Designing a minibinder against bacterial 5-formyltetrahydrofolate cyclo-ligase

Target sequence: MAQLFKEELRKEIKAKRKLINIDCQMLVENLMKTQEYKRAKNIMIFYPLKDEVNLLSLLKDKTKKFYLPKIDGENLLCCPYGEGDELCVSCFKTFEPVTEACDKNIVDFVIVPALCCDKNNYRLGYGGGFYDRFLKDFRGKKVVCLPEELIVETVYPEVHDVPVDLIITTSGQL

Starting binder sequence: MPLSEEELRELYEEFAKENGLEDIEKILKKAQKLFYKVMKEDSNMSFEEQEDFFINIVEMLFEQDLHRNQ

The predicted pose of the binder on its target:
């Protein structure tokens, strides 16, 4: 039941995202102002695909260490990454680091990709479940950055879904 | 059906021109190689999805080239 509603919402949101010009620089600026970001030392981000929020300018903040996810079976590994480092392409069409994975507990701040979020801090992802599994036992701060147009009434959260701690929009902290 | 090498070249050249980027044969060839490697695993993409995916690869490769030449 909820999966059918999620699939219909994914289709609707994918179409809507093509019409939105995302002010990614404003999202980065609003994120960097938060105390959660200022306290973070080891930040996992994602390499953006088309229509995803591009937060790669964060890599210019040399006071932080950055990491990208790498798919390993059904799970995400956490791998060091810096500007210009080599990437490979996964079978899921994501770009992945070629560095060795580290203990994910070193990461204290993760920026999670999402199609949309609701006002109860649940996100709707692309359907692979990788971040849901990663976040289940993750101890650091969980963050989504999205334009305000992608905040919806509900993403049809289920009991096992993990809400994020912080949603940053172009207007600021939600 | 995967986009042909010629169709990918046209996309690459248009992207490079629109973004004021130098046309670099090595980047095109590597982007094509990565594109077809994935298409062998998953051929269920629409033409628009294929174009978007290829452009993502091209963008990523230009970013690598930029920072490696610093």
């Amino acid at each position: 039941m909820a999966q059918l509603f999620k699939e219909e919402l994914r289709k609707e949101i994918k179409a809507k995202r093509k019409l939105i010009n995302i002010d990614c620089q404003m999202l980065v600026e609003n994120l960097m102002k938060t105390q959660e970001y200022k306290r973070a030392k080891n930040i996992m981000i994602f390499y953006p695909l088309k229509d995803e929020v591009n937060l790669l300018s964060l890599l210019k903040d040399k006071t932080k260490k950055f990491y990208l996810p790498k798919i390993d079976g059904e799970n995400l590994l956490c791998c060091p990454y810096g500007e210009g480092d080599e990437l490979c392409v996964s079978c899921f069409k994501t770009f992945e680091p070629v560095t060795e994975a580290c203990d994910k507990n070193i990461v204290d701040f993760v920026i999670v990709p999402a199609l949309c979020c609701d006002k109860n801090n649940y996100r709707l992802g692309y359907g692979g479940g990788f971040y849901d599994r990663f976040l289940k036992d993750f101890r650091g701060k969980k963050v989504v950055c999205l334009p305000e147009e992608l905040i919806v009434e509900t993403v049809y959260p289920e009991v096992h879904d993990v809400p994020v701690d912080l949603i940053i929009t172009t207007s600021g902290q939600l | 059906m995967p986009l042909s090498e010629e169709e990918l070249r046209e996309l690459y050249e248009e992207f490079a021109k629109e973004n004021g980027l130098e046309d670099i044969e090595k980047i095109l060839k590597k982007a094509q190689k990565l594109f077809y490697k994935v298409m062998k695993e998953d051929s269920n993409m629409s033409f628009e999805e294929q174009e978007d995916f290829f452009i993502n690869i091209v963008e990523m490769l230009f970013e690598q080239d930029l920072h490696r030449n610093q």

None of these binders has been made or assayed, so all structures and effects on binding are computed predictions.

1. Changing binder methionine 45 to tyrosine and asparagine 56 to tryptophan is expected to hurt. In the starting design, Met45 lies in a loop against target Lys93, while Asn56, in helix 3, hydrogen bonds to the backbone of target Lys50 and packs against that residue and Phe95. The variant cannot be placed reliably on the target. Either larger ring might crowd the interface.

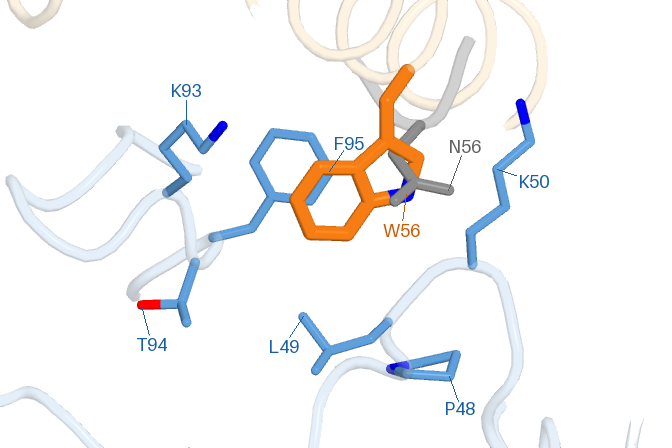
Asparagine 56 to tryptophan near target Lys50 and Phe95, with the old side chain gray, the new one orange and target residues blue. Dashes in these pictures mark polar contacts in a single prediction; the text follows the consensus of the predictions, so the two can differ.

2. Methionine 60 to tryptophan is predicted to be strongly deleterious. Met60 reaches from helix 3 to a largely hydrophobic patch formed by target Tyr47, Leu87 and Phe95. With tryptophan, no dependable binding mode emerges, suggesting that a flexible chain fits where a broad, rigid ring does not.

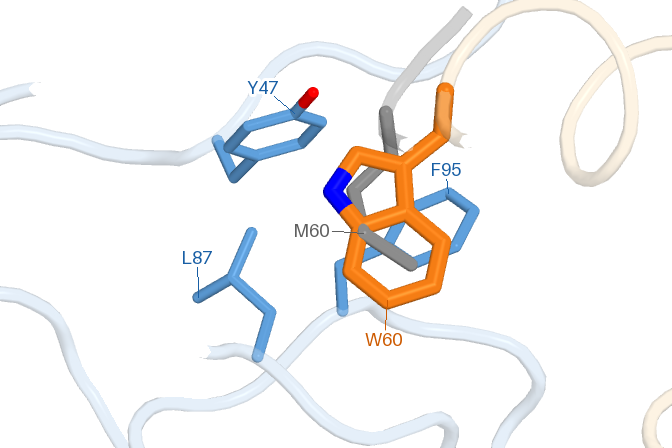
Methionine 60 to tryptophan beside target Tyr47, Leu87 and Phe95.

3. Glutamate 48 to tryptophan, also in helix 3, ranks worse. Glu48 has no persistent partner on the target in the starting design, yet replacing it leaves the complex uncertain. The contacts do not explain the loss.

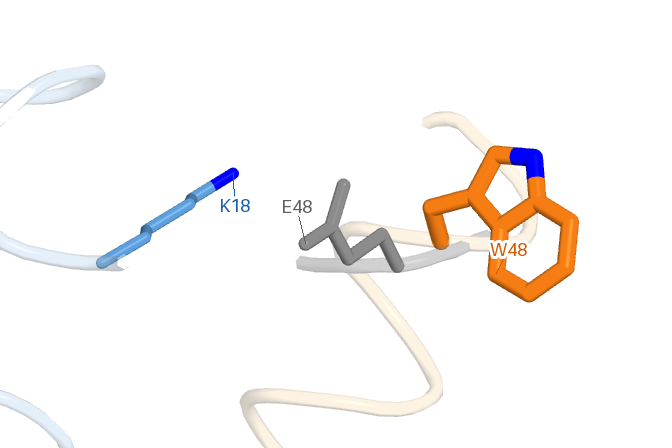
Glutamate 48 to tryptophan near target Lys18.

4. With phenylalanine 53 to methionine, asparagine 56 to histidine and methionine 60 to lysine, predicted affinity decreases sharply. Phe53 had rested on target Val89 and Lys93, and the other two residues had shared target Phe95. The variant has no well-defined position. Putting a charge against the hydrophobic patch is a plausible cause, though not an isolated one.

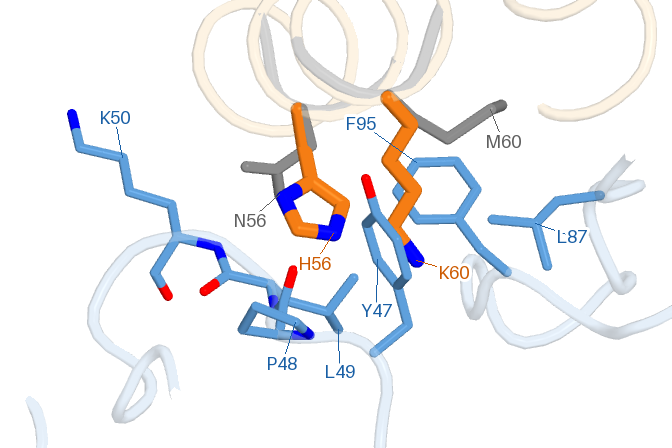
Methionine 60 to lysine and asparagine 56 to histidine, overlaid on the earlier design's pose near target Tyr47, Lys50, Leu87 and Phe95.

5. A variant combining aspartate 52 to asparagine, asparagine 56 to glycine and glutamine 64 to arginine is inferior by the score. Asp52 had formed a salt bridge with target Lys50, and Gln64 had only brushed the target loop from Gly84 to Leu87. The variant's placement is unreliable, perhaps because it removes both the charge and the neighboring amide that engaged Lys50. Glycine also tends to destabilize helices.

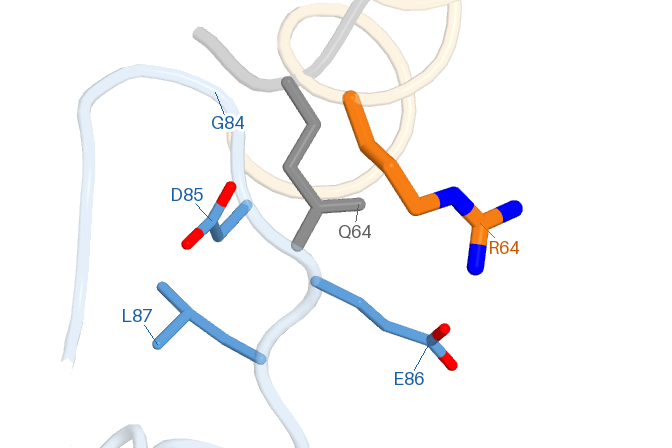
Glutamine 64 to arginine beside target Gly84, Asp85, Glu86 and Leu87.

6. Aspartate 52 to glutamate is predicted to be neutral. The longer side chain keeps the negative charge but only grazes target Lys50, so this particular salt bridge appears dispensable. The starting design remains the running best.

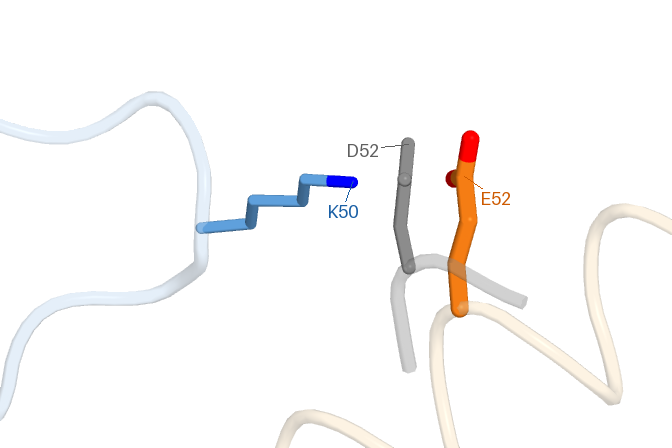
Aspartate 52 to glutamate near target Lys50.

7. Predicted affinity decreases with glutamine 64 to tyrosine. The glutamine's light contact with the target's Gly84 to Leu87 loop gives way to an uncertain complex. There may be too little room beside this loop for an aromatic ring.

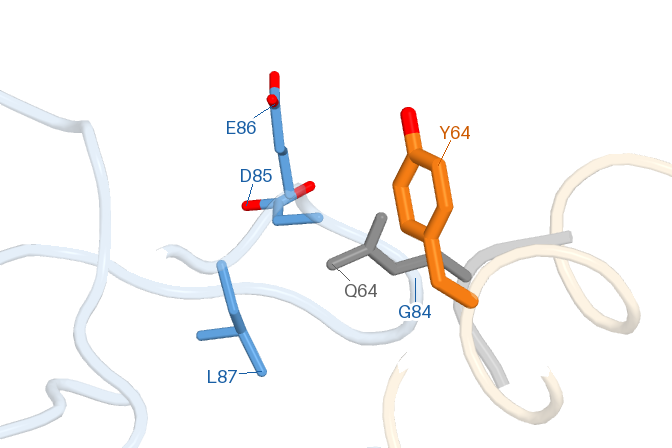
Glutamine 64 to tyrosine beside the target loop from Gly84 to Leu87.

8. Together, asparagine 56 to lysine, glutamate 59 to lysine and glutamate 63 to glutamine rank far worse. Of these helix 3 residues, only Asn56 was firmly engaged: Glu59 had no regular contact, and Glu63 skimmed target Tyr47. No convincing arrangement is found for the variant. The new lysines may repel target Lys50, and the asparagine that bonded to its backbone is gone.

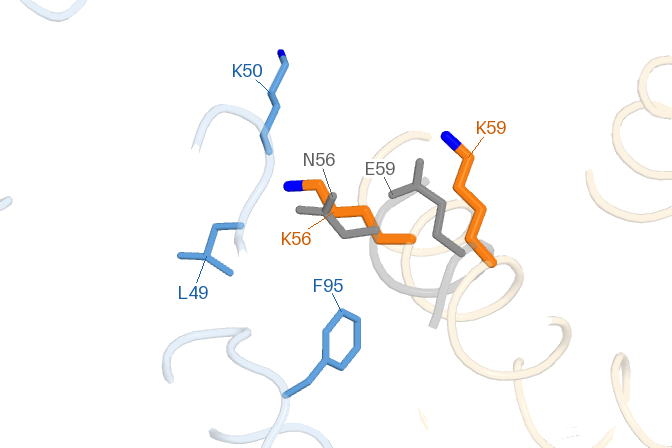
Asparagine 56 to lysine and glutamate 59 to lysine near target Leu49, Lys50 and Phe95.

9. Methionine 45 to leucine with glutamine 64 to isoleucine is expected to help. Leu45 keeps the contact with target Lys93, while Ile64 settles against target Gly84 and Leu87, which glutamine hardly reached. A compact nonpolar group may suit that loop better than arginine or tyrosine, although the gain belongs to the pair. Both changes enter the running best.

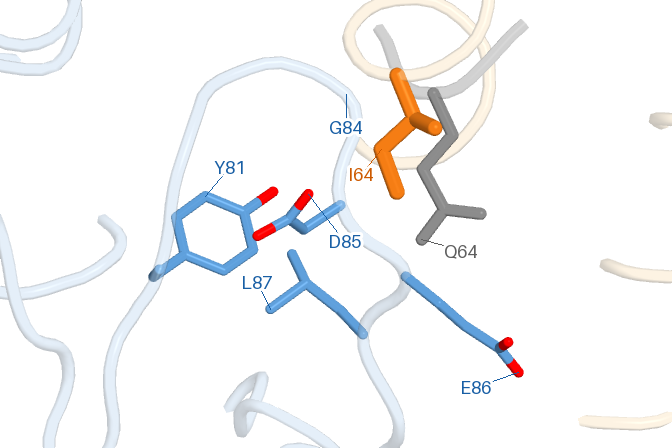
Glutamine 64 to isoleucine near target Gly84 and Leu87.

10. Isoleucine 57 to tryptophan with methionine 60 to isoleucine is far inferior by the score. Both original residues lay against target Phe95, with Met60 also reaching Tyr47 and Leu87. The variant lacks a credible bound position. Tryptophan may overfill the space, or the shorter, branched isoleucine may fail to span the patch.

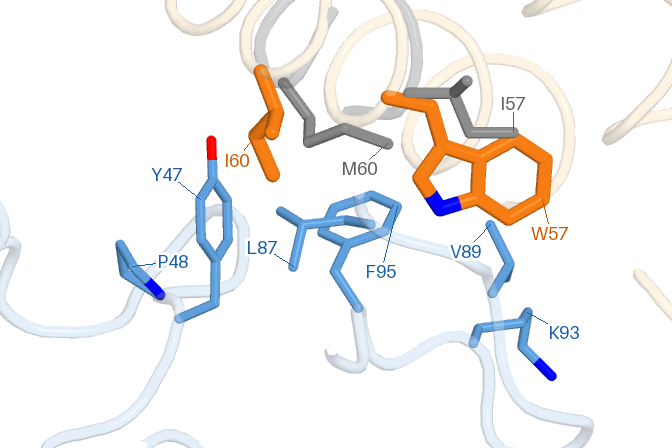
Methionine 60 to isoleucine and isoleucine 57 to tryptophan, overlaid on the earlier design's pose near target Tyr47, Leu87, Val89 and Phe95.

11. Predicted affinity increases when leucine 34, in helix 2, changes to methionine. Both side chains pack against Val89 on a target strand, so no new partner explains the gain. The unbranched methionine may simply fit the valine more closely. Met34 joins the running best.

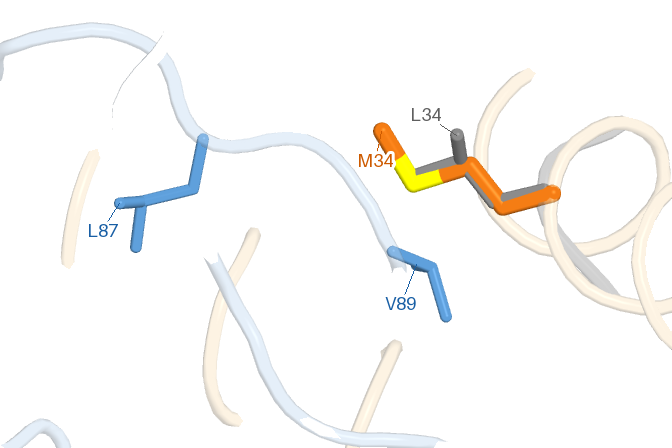
Leucine 34 to methionine near target Leu87 and Val89.

12. Phenylalanine 53 to tryptophan ranks about the same as the running best. The larger ring retains target Val89 and Lys93 and also reaches Phe95. This position evidently has spare room, but filling it brings no predicted benefit, and Phe53 stays.

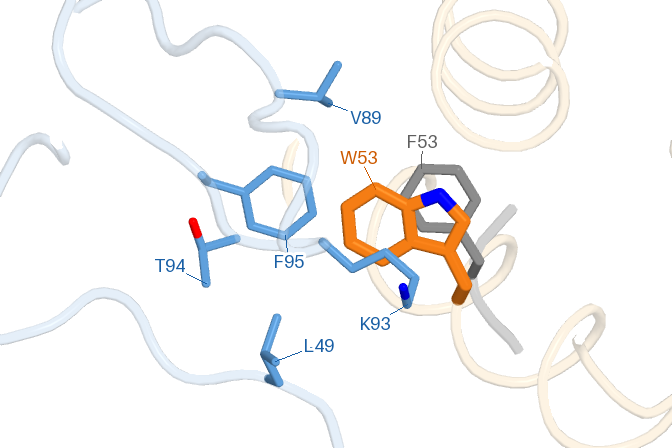
Phenylalanine 53 to tryptophan among target Val89, Lys93 and Phe95.

13. Changing glutamate 41 to arginine in helix 2 leaves predicted affinity essentially unchanged. Glutamate has only a glancing contact with target Cys91, and arginine finds no lasting partner. Charge seems to matter little at this edge, and the change is not kept.

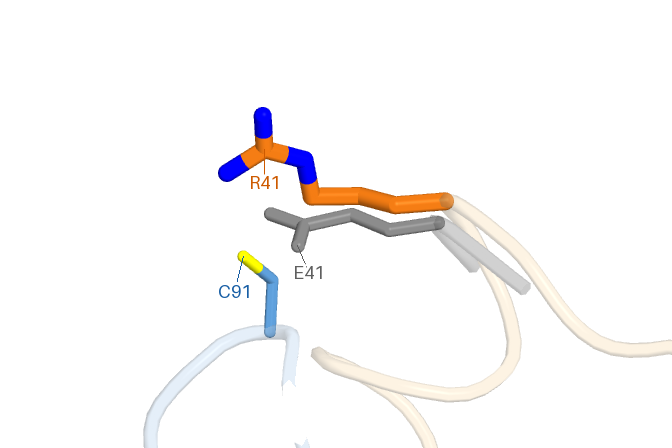
Glutamate 41 to arginine near target Cys91.

14. Glutamate 63 to arginine is predicted to be beneficial. Where glutamate scarcely met target Tyr47, arginine hydrogen bonds to it and packs against target Leu56, probably because it combines long reach with hydrogen bond donors. Binder His67 also gains a hydrogen bond to the backbone of target Glu83 and packing against Gly84, while binder Ile64 loses target Leu87. This variant becomes the running best.

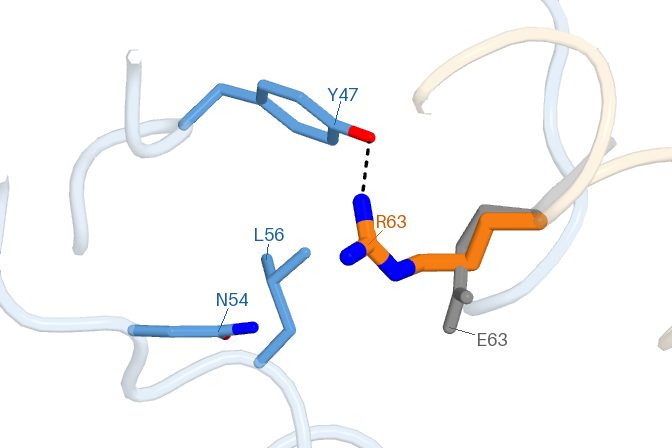
Glutamate 63 to arginine beside target Tyr47, Asn54 and Leu56.

15. Serine 4 to threonine is expected to make no real difference. Neither residue, in the binder's N-terminal loop, makes sustained contact with the target. Ser4 is retained.

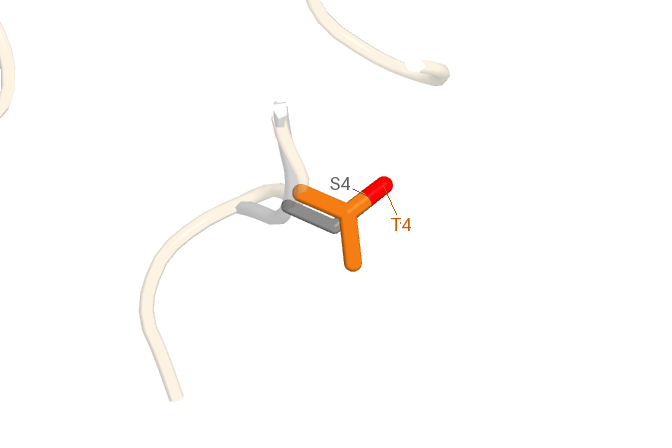
Serine 4 to threonine, with no target residue close enough to draw.

16. Phenylalanine 53 to leucine with histidine 67 to alanine is comparable by the score. Leu53 keeps target Lys93 but loses Val89, which binder Ile57 now contacts, perhaps in compensation. Ala67 still touches target Glu83 but gives up the backbone hydrogen bond and Gly84, and binder Asp52 stops packing against target Lys50. These losses appear tolerable, but neither change is carried forward.

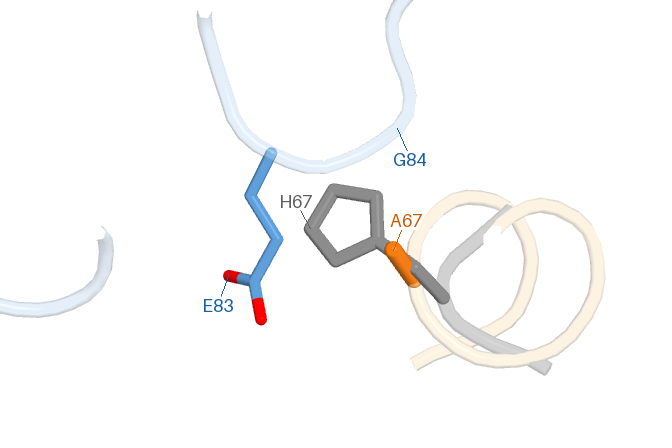
Histidine 67 to alanine near target Glu83 and Gly84.

17. A variant with proline 2 to alanine, lysine 26 to glutamate and glutamate 59 to methionine ranks better. Position 2 in the N-terminal loop and position 26 in helix 2 have no steady target contact before or after. Met59, unlike the glutamate, packs against target Lys50, and binder Asn56 recovers its packing there. Covering the lysine's hydrocarbon stem is a plausible source of the gain, though the other changes may contribute. All three are kept.

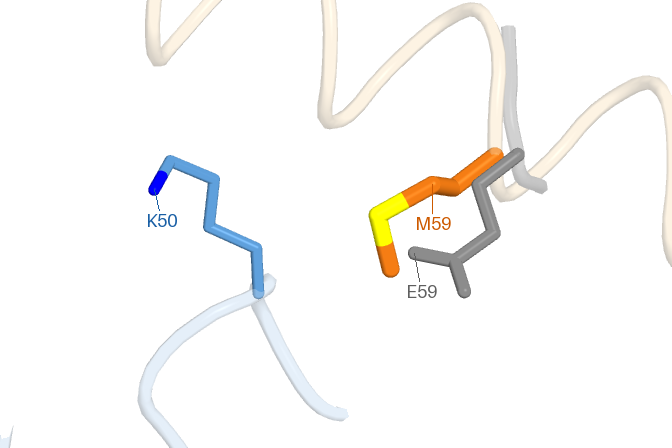
Glutamate 59 to methionine beside target Lys50.

The best design overall ranks far better than the start and has a confidently predicted interface. It carries the new residues Ala2, Glu26, Met34, Leu45, Met59, Arg63 and Ile64.

Final binder sequence: MALSEEELRELYEEFAKENGLEDIEEILKKAQKMFYKVMKEDSNLSFEEQEDFFINIVMMLFRIDLHRNQ

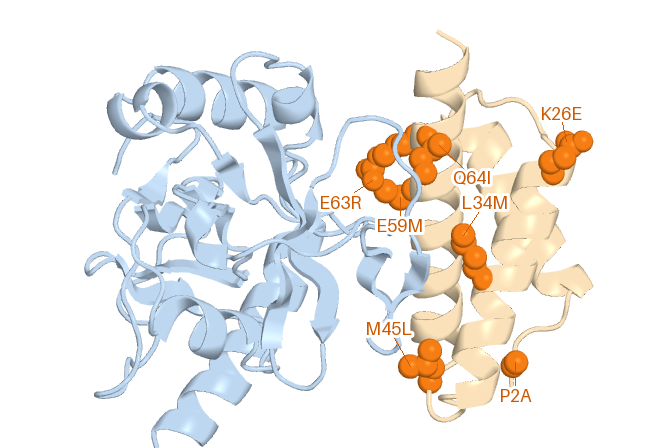
The final complex, with the target pale blue, the binder pale orange and side chains that differ from the start as orange spheres.

The predictions favor a closely fitted nonpolar center. Binder Met60 covers target Tyr47, Leu87 and Phe95, with binder Ile57 also on Phe95. Target Val89 takes binder Met34, Val38 and Phe53, and methionine is preferred to leucine at 34. Position 53 is more forgiving, accepting tryptophan or, in combination, leucine.

The target's lysines offer both charged tips and nonpolar stems. Target Lys50 pairs with binder Asp52, takes a backbone hydrogen bond from Asn56, and is covered by Ile55 and Met59. Target Lys93 pairs with binder Asp42 and lies against Val38, Leu45 and Phe53. In the final model, binder Glu48 also forms a salt bridge with target Lys18.

Toward the end of helix 3, the predictions favor arginine at 63 to reach target Tyr47 and Leu56, and a compact nonpolar residue at 64 against target Gly84. Binder His67 and Arg68 hydrogen bond to the backbone of target Glu83 and Gly84, respectively, though the histidine appears replaceable.

The clearest changes to avoid are tryptophan at 48 or 60 and tyrosine at 64. Replacing Asn56, enlarging Ile57, or putting lysine near target Lys50 or the hydrophobic patch also looks unfavorable, although that evidence comes only from combined changes.